The binder covers a surface of β-strands and adjoining loops on the DNA-binding protein HU-beta from Pseudomonadota. It is a 93-residue minibinder that meets this surface mainly through its first two helices.

Target sequence: MYCSGFTTHVAPENHMNITTERDFIVNKSELIEAIAQEADLSKASAAKALDGMISAVTNALKGGDTVTLVGFGTFYVGERAARAGRNPKTGEPLEIKAAKTPKFRAGKALKDAL

Starting binder: SYKKLSKEKRKKLIKKAIKLMNVAEGHEDVKDEIEDRATEIIMILANLEKEGKVDVDKIEKLIDELEEIAKRHPELAKYLYNIAEEMREILNQ

Structure prediction before any mutation:
């Protein structure tokens, strides 16, 4: 029930709408709760599983591997090649260095679910 | 159309598909076309539901489509063709 700033009387046949808002995930704690529900786990076990996933993905990317979840997407390392550029203040040539960036690319199934 | 590919071959092909994504970086006019096809190749190669059997004909079709993109984008063409050739060499080993 959505009330703004005052107490309402609730008759016995009235009921709270509790369906969708607690499934809305905006942070790690709420994701852990959703995982616990979906996998029928305690919150403690779901938290360990999520931390393990984050560590495994991080380590795989550090090792030069990808992590691909069929039906979802792939975690990989994007690379920008070194290239020539200009100092915007002086106009003098400079080299823009190669860079690595962790990336996620959604697969078709995830895109189609939206 | 399905062939069994070793884990080593699948890893090598996935690395080539990642190179396609890296070639596309900074080329916003064509990035999605390249990355969608590279990602589909990766999904085919990573799917273990078929005991390592892979739809090679679909991968070859996706490589053909990447070569068609190369024809439309001369600035990327040599990189796309080189990666396509490397992928085909691995598939034929």
């Amino acid at each position: 029930m959505y009330c703004s700033g005052f107490t309402t009387h609730v008759a016995p046949e009235n009921h709270m709408n509790i369906t969708t808002e607690r499934d809305f995930i905006v942070n790690k704690s709420e994701l852990i709760e959703a995982i616990a529900q979906e996998a029928d786990l305690s919150k403690a076990s779901a938290a360990k599983a999520l931390d393990g996933m984050i560590s495994a993905v991080t380590n795989a990317l550090k090792g030069g591997d990808t992590v691909t979840l069929v039906g979802f997407g792939t975690f990989y390392v994007g690379e920008r090649a070194a290239r020539a550029g200009r100092n915007p203040k002086t106009g003098e040539p400079l080299e823009i260095k190669a860079a690595k960036t962790p990336k996620f690319r959604a697969g078709k199934a995830l895109k189609d679910a939206l | 159309s399905y062939k069994k590919l070793s884990k080593e071959k699948r890893k090598k092909l996935i690395k080539k598909a990642i190179k396609l994504m890296n070639v596309a970086e900074g080329h916003e006019d064509v990035k999605d076309e390249i990355e969608d096809r590279a990602t589909e190749i990766i999904m085919i190669l990573a799917n273990l539901e078929k005991e390592g059997k892979v739809d090679v004909d679909k991968i070859e079709k996706l490589i053909d489509e990447l070569e068609e993109i190369a024809k439309r984008h001369p600035e990327l063409a040599k990189y796309l063709y080189n990666i396509a050739e490397e992928m085909r060499e691995i598939l034929n080993q």

All structures and changes in binding described here are computed, and none is confirmed by measurement. Each round makes substitutions in the parent sequence, meaning the best design so far, and is judged against it.

Round 1. Would M21->Y with T39->Q be a gain or a loss for binding?

Prediction: A large loss. In the parent, M21 on helix 1 rests against the target's Y76 and R105, and T39 on helix 2 also meets R105. The variant cannot be placed reliably on the target. Larger side chains may crowd this patch, though neither substitution can be blamed alone.

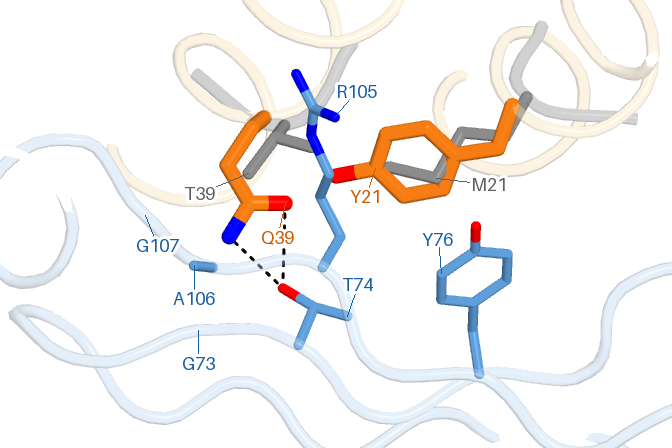
T39->Q and M21->Y near target Y76 and R105, with old side chains gray, new ones orange and target residues blue. The close-ups each come from a single predicted structure, whose polar contacts are dashed; some don't hold up in repeat predictions, and the text doesn't count them.

Round 2. Are E35->Q and I42->Q worth making?

Prediction: Probably, yes; a gain in binding is expected. On helix 2, Q35 trades a salt bridge with target R105 for a hydrogen bond. Q42 replaces isoleucine's contact with target T68 and T74 with a hydrogen bond to T74, plausibly because an amide suits the threonine hydroxyl. Binder K31 also no longer sits near the like charge of target K103. Both substitutions enter the parent sequence.

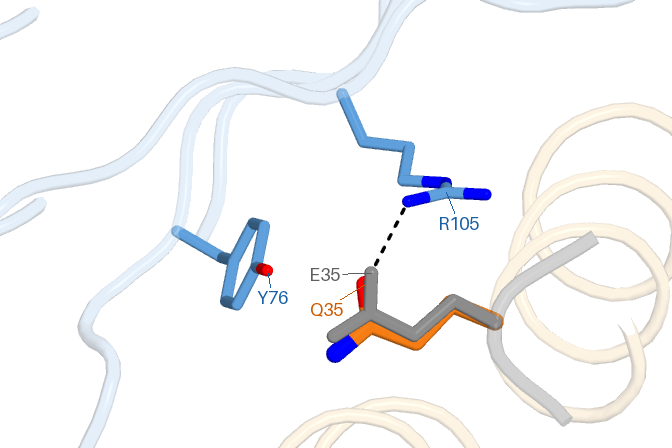
E35->Q beside target Y76 and R105.

Round 3. Where does a variant with Q35->L, T39->V and M43->E stand relative to the parent?

Prediction: Behind it. L35 touches target Y76 and R105 but cannot keep the hydrogen bond to R105, while V39 meets that arginine as threonine does. E43 gives up target G73 and bonds to the backbone of G71. Helix 1 sheds some contacts too, so the loss has several possible sources.

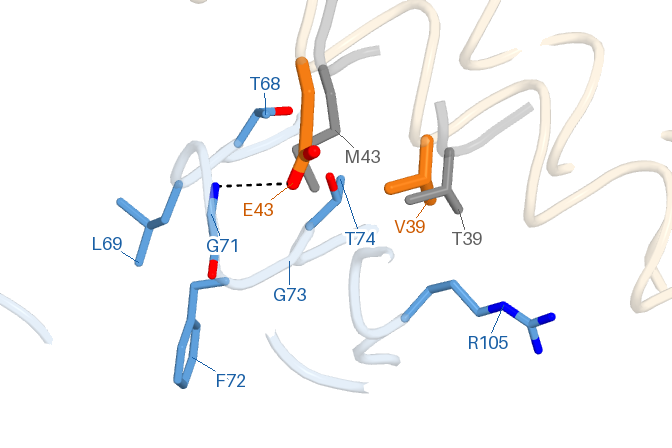
M43->E and T39->V with target T68, G71, G73 and R105.

Round 4. Would M43->E alone be a gain or a loss?

Prediction: A loss. M43, on helix 2, lies across target T68, V70 and G73. Glutamate again exchanges the G73 contact for a hydrogen bond to the G71 backbone, and binder Q42 loses its bond to target T74. The new bond probably does not repay the cost of putting a charge where a nonpolar chain fits.

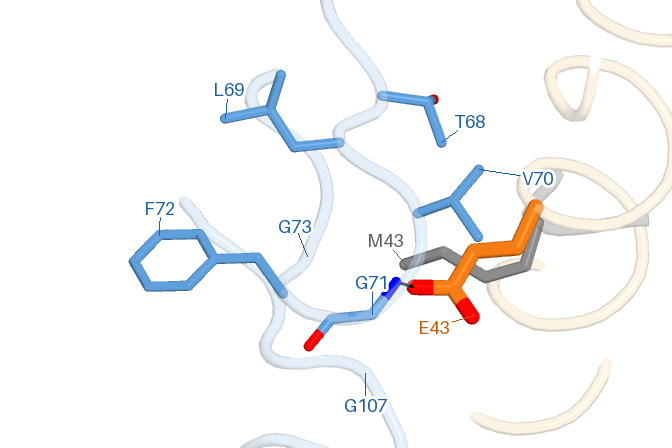
M43->E among target T68, V70, G71 and G73.

Round 5. Is it worth combining Q35->E, T39->I and A46->R?

Prediction: Probably not; binding is expected to fall sharply. The parent's Q35 and T39 meet target R105, and its small A46 sits against target T68. No dependable complex emerges for the variant. Since the starting design accommodates E35, added bulk at 39 or 46 is the likelier cause.

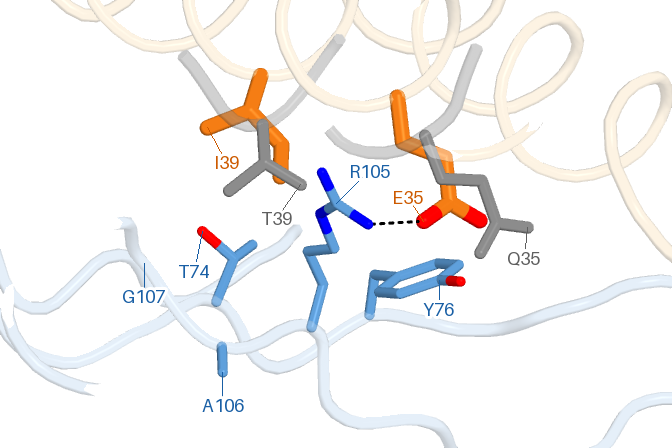
Q35->E and T39->I near target T74, Y76 and R105.

Round 6. Where do K11->R and T39->V leave the binder relative to the parent?

Prediction: About level. On helix 1, R11 forms a salt bridge with target D65, where lysine has no steady partner in this parent. V39 keeps threonine's contact with target R105. An added salt bridge need not improve a design, perhaps because water competes for exposed charges. The parent stays unchanged.

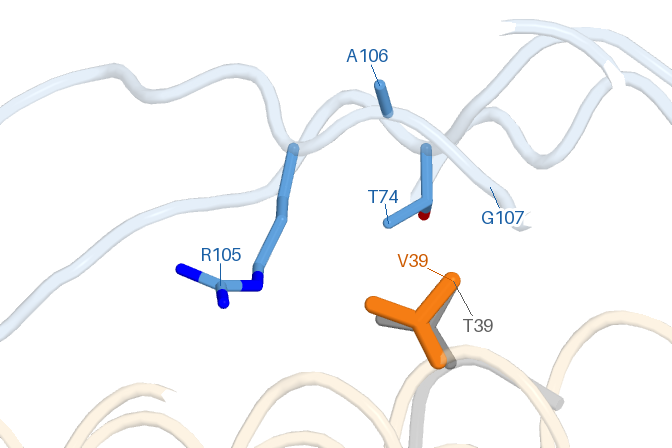
T39->V beside target T74 and R105.

Round 7. Would V30->P with M43->E help or hurt binding?

Prediction: It would hurt. Binder position 30 lies in a loop and has no lasting target contact as either residue. E43 keeps target V70 but loses T68 and G73, and the bond from binder Q42 to target T74 disappears again. This agrees with round 4, though proline's share is unknown.

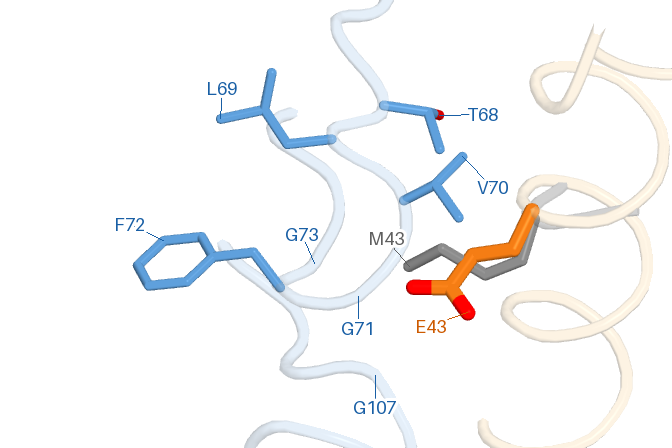
M43->E near target T68, V70 and G73.

Round 8. Are I18->V, T39->V and N47->D worth making together?

Prediction: Probably, yes; binding is expected to improve. On helix 1, V18 keeps target Y76 and lets go of T66. V39 still meets target R105, and loop position 47 only grazes target V70 before and after. Binder M43 adds a contact with target L69, but these small shifts do not clearly explain the gain. All three substitutions are carried forward.

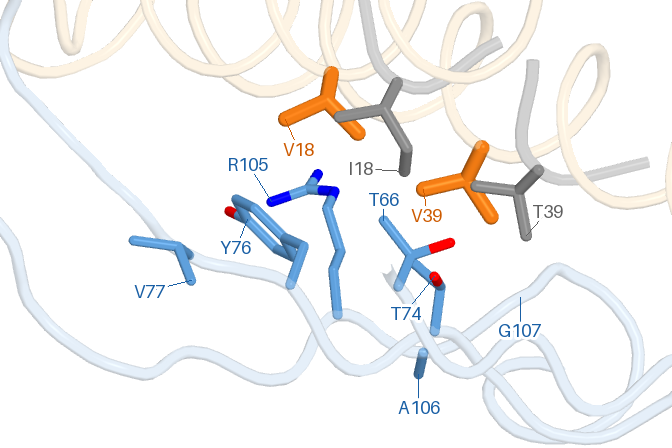
T39->V and I18->V with target T66, Y76 and R105.

Round 9. How does a variant with N22->L and E25->Y compare with the parent?

Prediction: Far behind it. N22, on helix 1, hydrogen bonds to the backbone of target V77 and E79, and E25, in the following loop, forms a salt bridge with target K103. Leucine's side chain cannot hydrogen bond and tyrosine lacks the charge, which may be why no convincing bound arrangement is found.

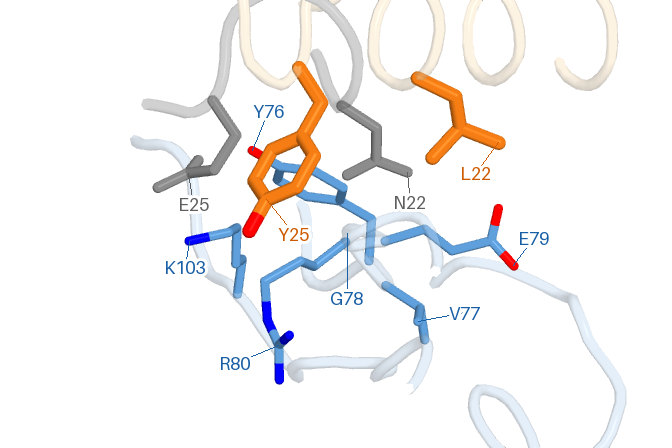
N22->L and E25->Y near target V77, E79 and K103.

Round 10. Would N22->L with D32->H be a gain or a loss?

Prediction: A large loss. L22 only brushes the target strand from V77 to E79, with asparagine's backbone bonds gone. On helix 2, H32 hydrogen bonds to target R105 in place of aspartate's salt bridge. Either sacrifice could matter, although N22->L is common to this round and the previous one.

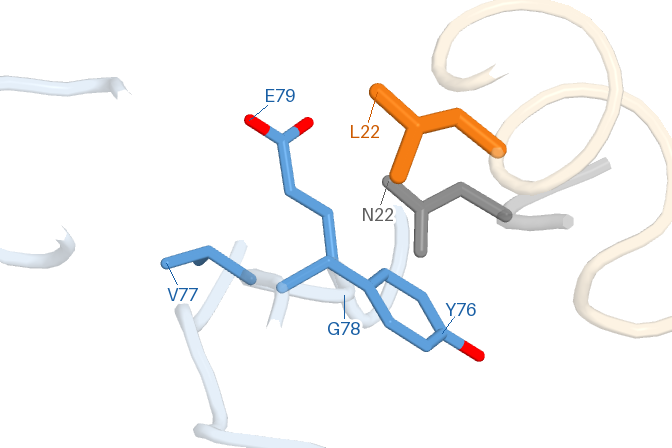
N22->L beside target V77, G78 and E79.

Round 11. Is the combination of I14->T, M21->V and N22->H worth it?

Prediction: Probably not; a steep drop in binding is expected. Along the parent's helix 1, I14 touches target T66, M21 reaches Y76 and R105, and N22 bonds to the target backbone. The variant's placement is uncertain. Valine may be too short, and histidine may not match asparagine's bonding geometry.

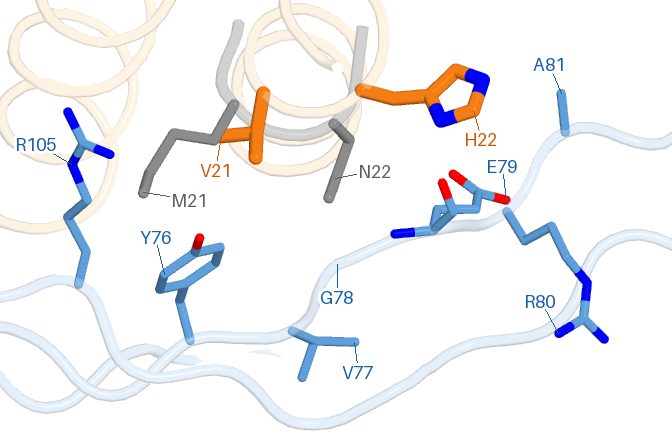
N22->H and M21->V with target Y76, V77, E79 and R105.

Round 12. Where does I14->T alone stand relative to the parent?

Prediction: Ahead of it. Threonine touches target T66 just as isoleucine does, so the contacts do not explain the gain. A smaller, more polar side chain may suit this polar neighbour. The result also points to position 21 or 22 as the trouble in round 11. T14 joins the parent sequence.

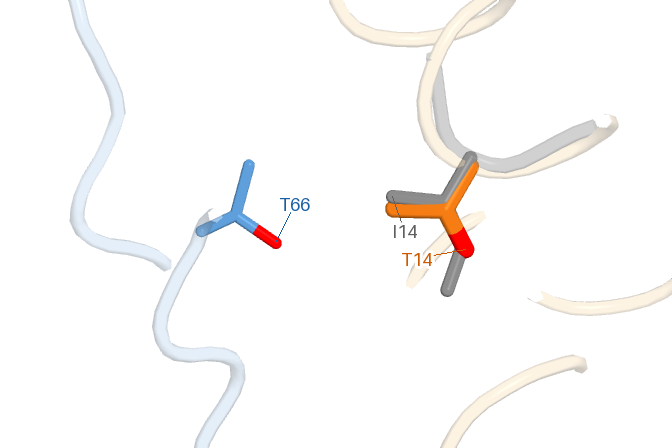
I14->T beside target T66.

Round 13. Would V39->E with D47->E raise or lower binding?

Prediction: It would lower it greatly. The parent's V39 lies against target R105, while D47 hardly reaches target V70. Glutamate near an arginine looks attractive, yet the variant has no trustworthy fit. Position 39 may be too confined for a longer, charged side chain, though its effect is not isolated here.

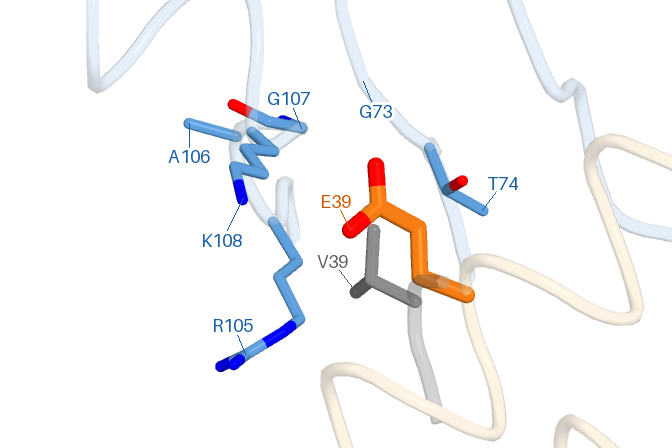
V39->E near target T74, R105 and G107.

Round 14. Are V39->F and A46->W worth trying?

Prediction: Probably not; much weaker binding is expected. Large aromatic rings replace the small side chains facing target R105 and T68, and the complex can no longer be modelled with confidence. One or both rings probably hold helix 2 away from the target's strands.

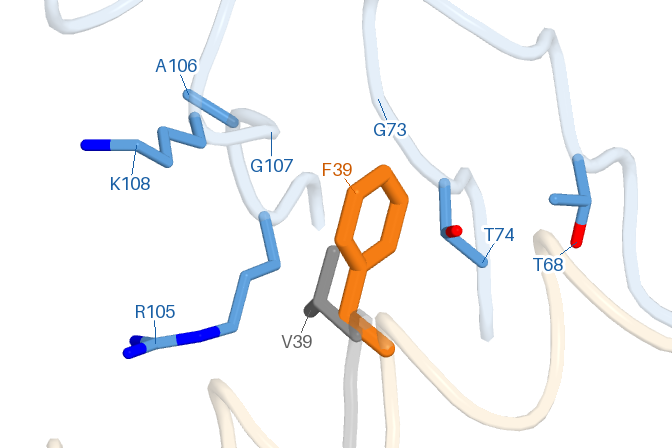
V39->F with target T68, T74 and R105.

Round 15. Where does Q35->R with L91->I stand against the parent?

Prediction: Far behind it. Q35 hydrogen bonds to target R105, whereas L91, on helix 4, makes no steady target contact. The variant's own contacts are unresolved, but repulsion between the new arginine and R105 is a reasonable inference.

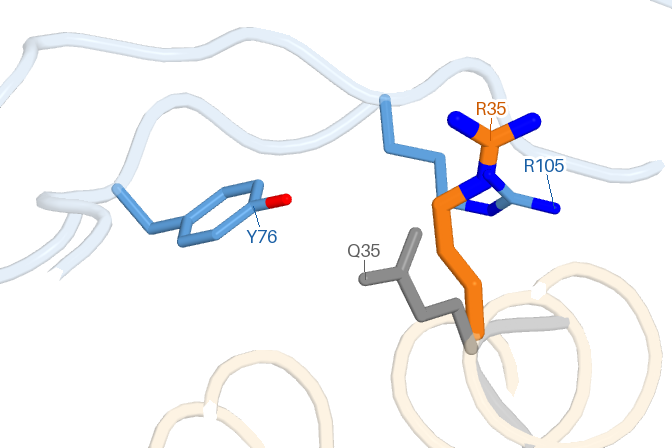
Q35->R near target Y76 and R105, with the variant laid onto the earlier design's pose.

Round 16. Would K11->N, M21->G and D47->E add up to a gain or a loss?

Prediction: A large loss. In the current parent, K11 forms a salt bridge with target D65, M21 lies against Y76 and R105, and D47 skims V70. No reliable binding position is found for the variant. Asparagine removes a charge, while glycine removes a whole side chain and may loosen helix 1, so the cause could be shared.

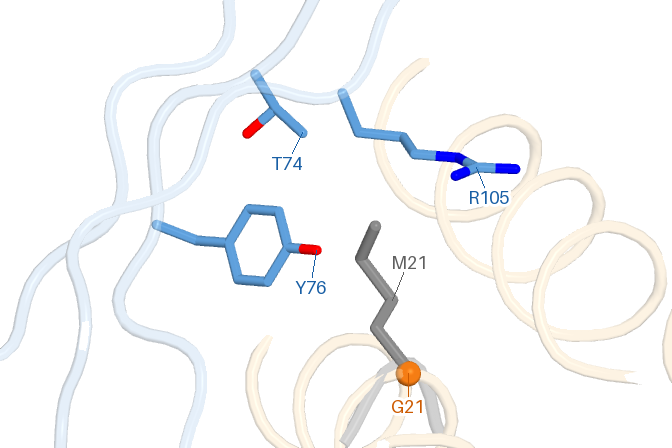
M21->G beside target T74, Y76 and R105.

Round 17. Is V39->I worth making on its own?

Prediction: Probably not; binding is expected to fall. Isoleucine keeps target R105 and also reaches T74, but binder Q42 loses its own packing against T74. Even one extra carbon seems to intrude on a neighbour, which fits the losses in rounds that put glutamine, glutamate or phenylalanine here.

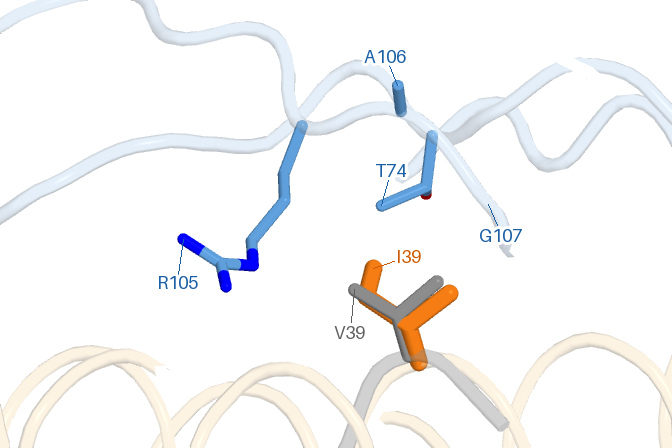
V39->I with target T74 and R105.

Round 18. How does a variant with M21->V, A46->V and D47->Y compare with the parent?

Prediction: Far behind it. The substitutions shorten the side chain facing target Y76 and R105 and enlarge those near target T68 and V70. The variant cannot be positioned with any certainty. Lost reach at 21 and crowding at 46 or 47 are all plausible causes.

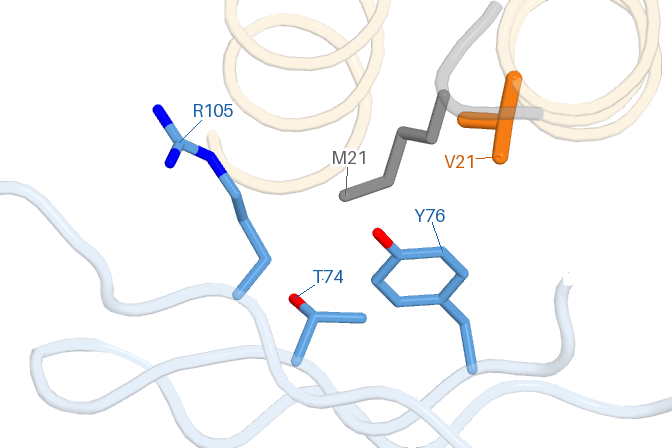
M21->V near target T74, Y76 and R105.

Round 19. Would D36->R be a gain or a loss?

Prediction: A large loss. D36, on helix 2, forms salt bridges with target R105 and K111. Arginine loses these and scarcely reaches R105, and binder N22 no longer rests against target E79. This substitution stands alone, and the likely explanation is that it turns attraction to a basic patch into repulsion.

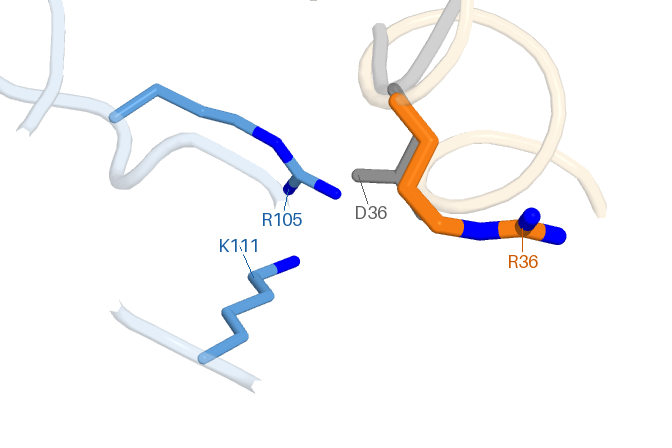
D36->R beside target R105 and K111.

The best design is the parent sequence from round 12, carrying I14->T, I18->V, E35->Q, T39->V, I42->Q and N47->D. It is predicted to bind far better than the starting binder, with moderate confidence in the modelled interface.

Best design: SYKKLSKEKRKKLTKKAVKLMNVAEGHEDVKDEIQDRAVEIQMILADLEKEGKVDVDKIEKLIDELEEIAKRHPELAKYLYNIAEEMREILNQ

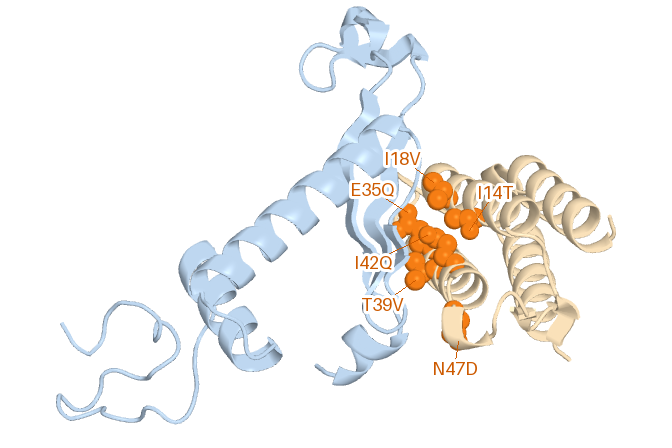
The whole final complex, with the target pale blue, the binder pale orange and side chains that differ from the start as orange spheres.

The predictions favor a binder that surrounds target R105 with acidic side chains at 32 and 36, a neutral amide at 35, a compact valine at 39 and a long, flexible methionine at 21 that also covers target Y76. Along the strands, they favor N22 bonding to the backbone of target V77 and E79, Q42 bonding to T74, and nonpolar M43 and small A46 against T68. Binder T14 and V18 supply modestly sized contacts with target T66 and Y76, while binder K11 and E25 pair with target D65 and K103.

Single substitutions support the preferences at 14, 36, 39 and 43; the rest are inferred from combined changes and modelled contacts. The predictions argue against positive charge at 35 or 36, glutamate at 43, anything larger than valine at 39, added bulk at 46, and giving up M21 or N22.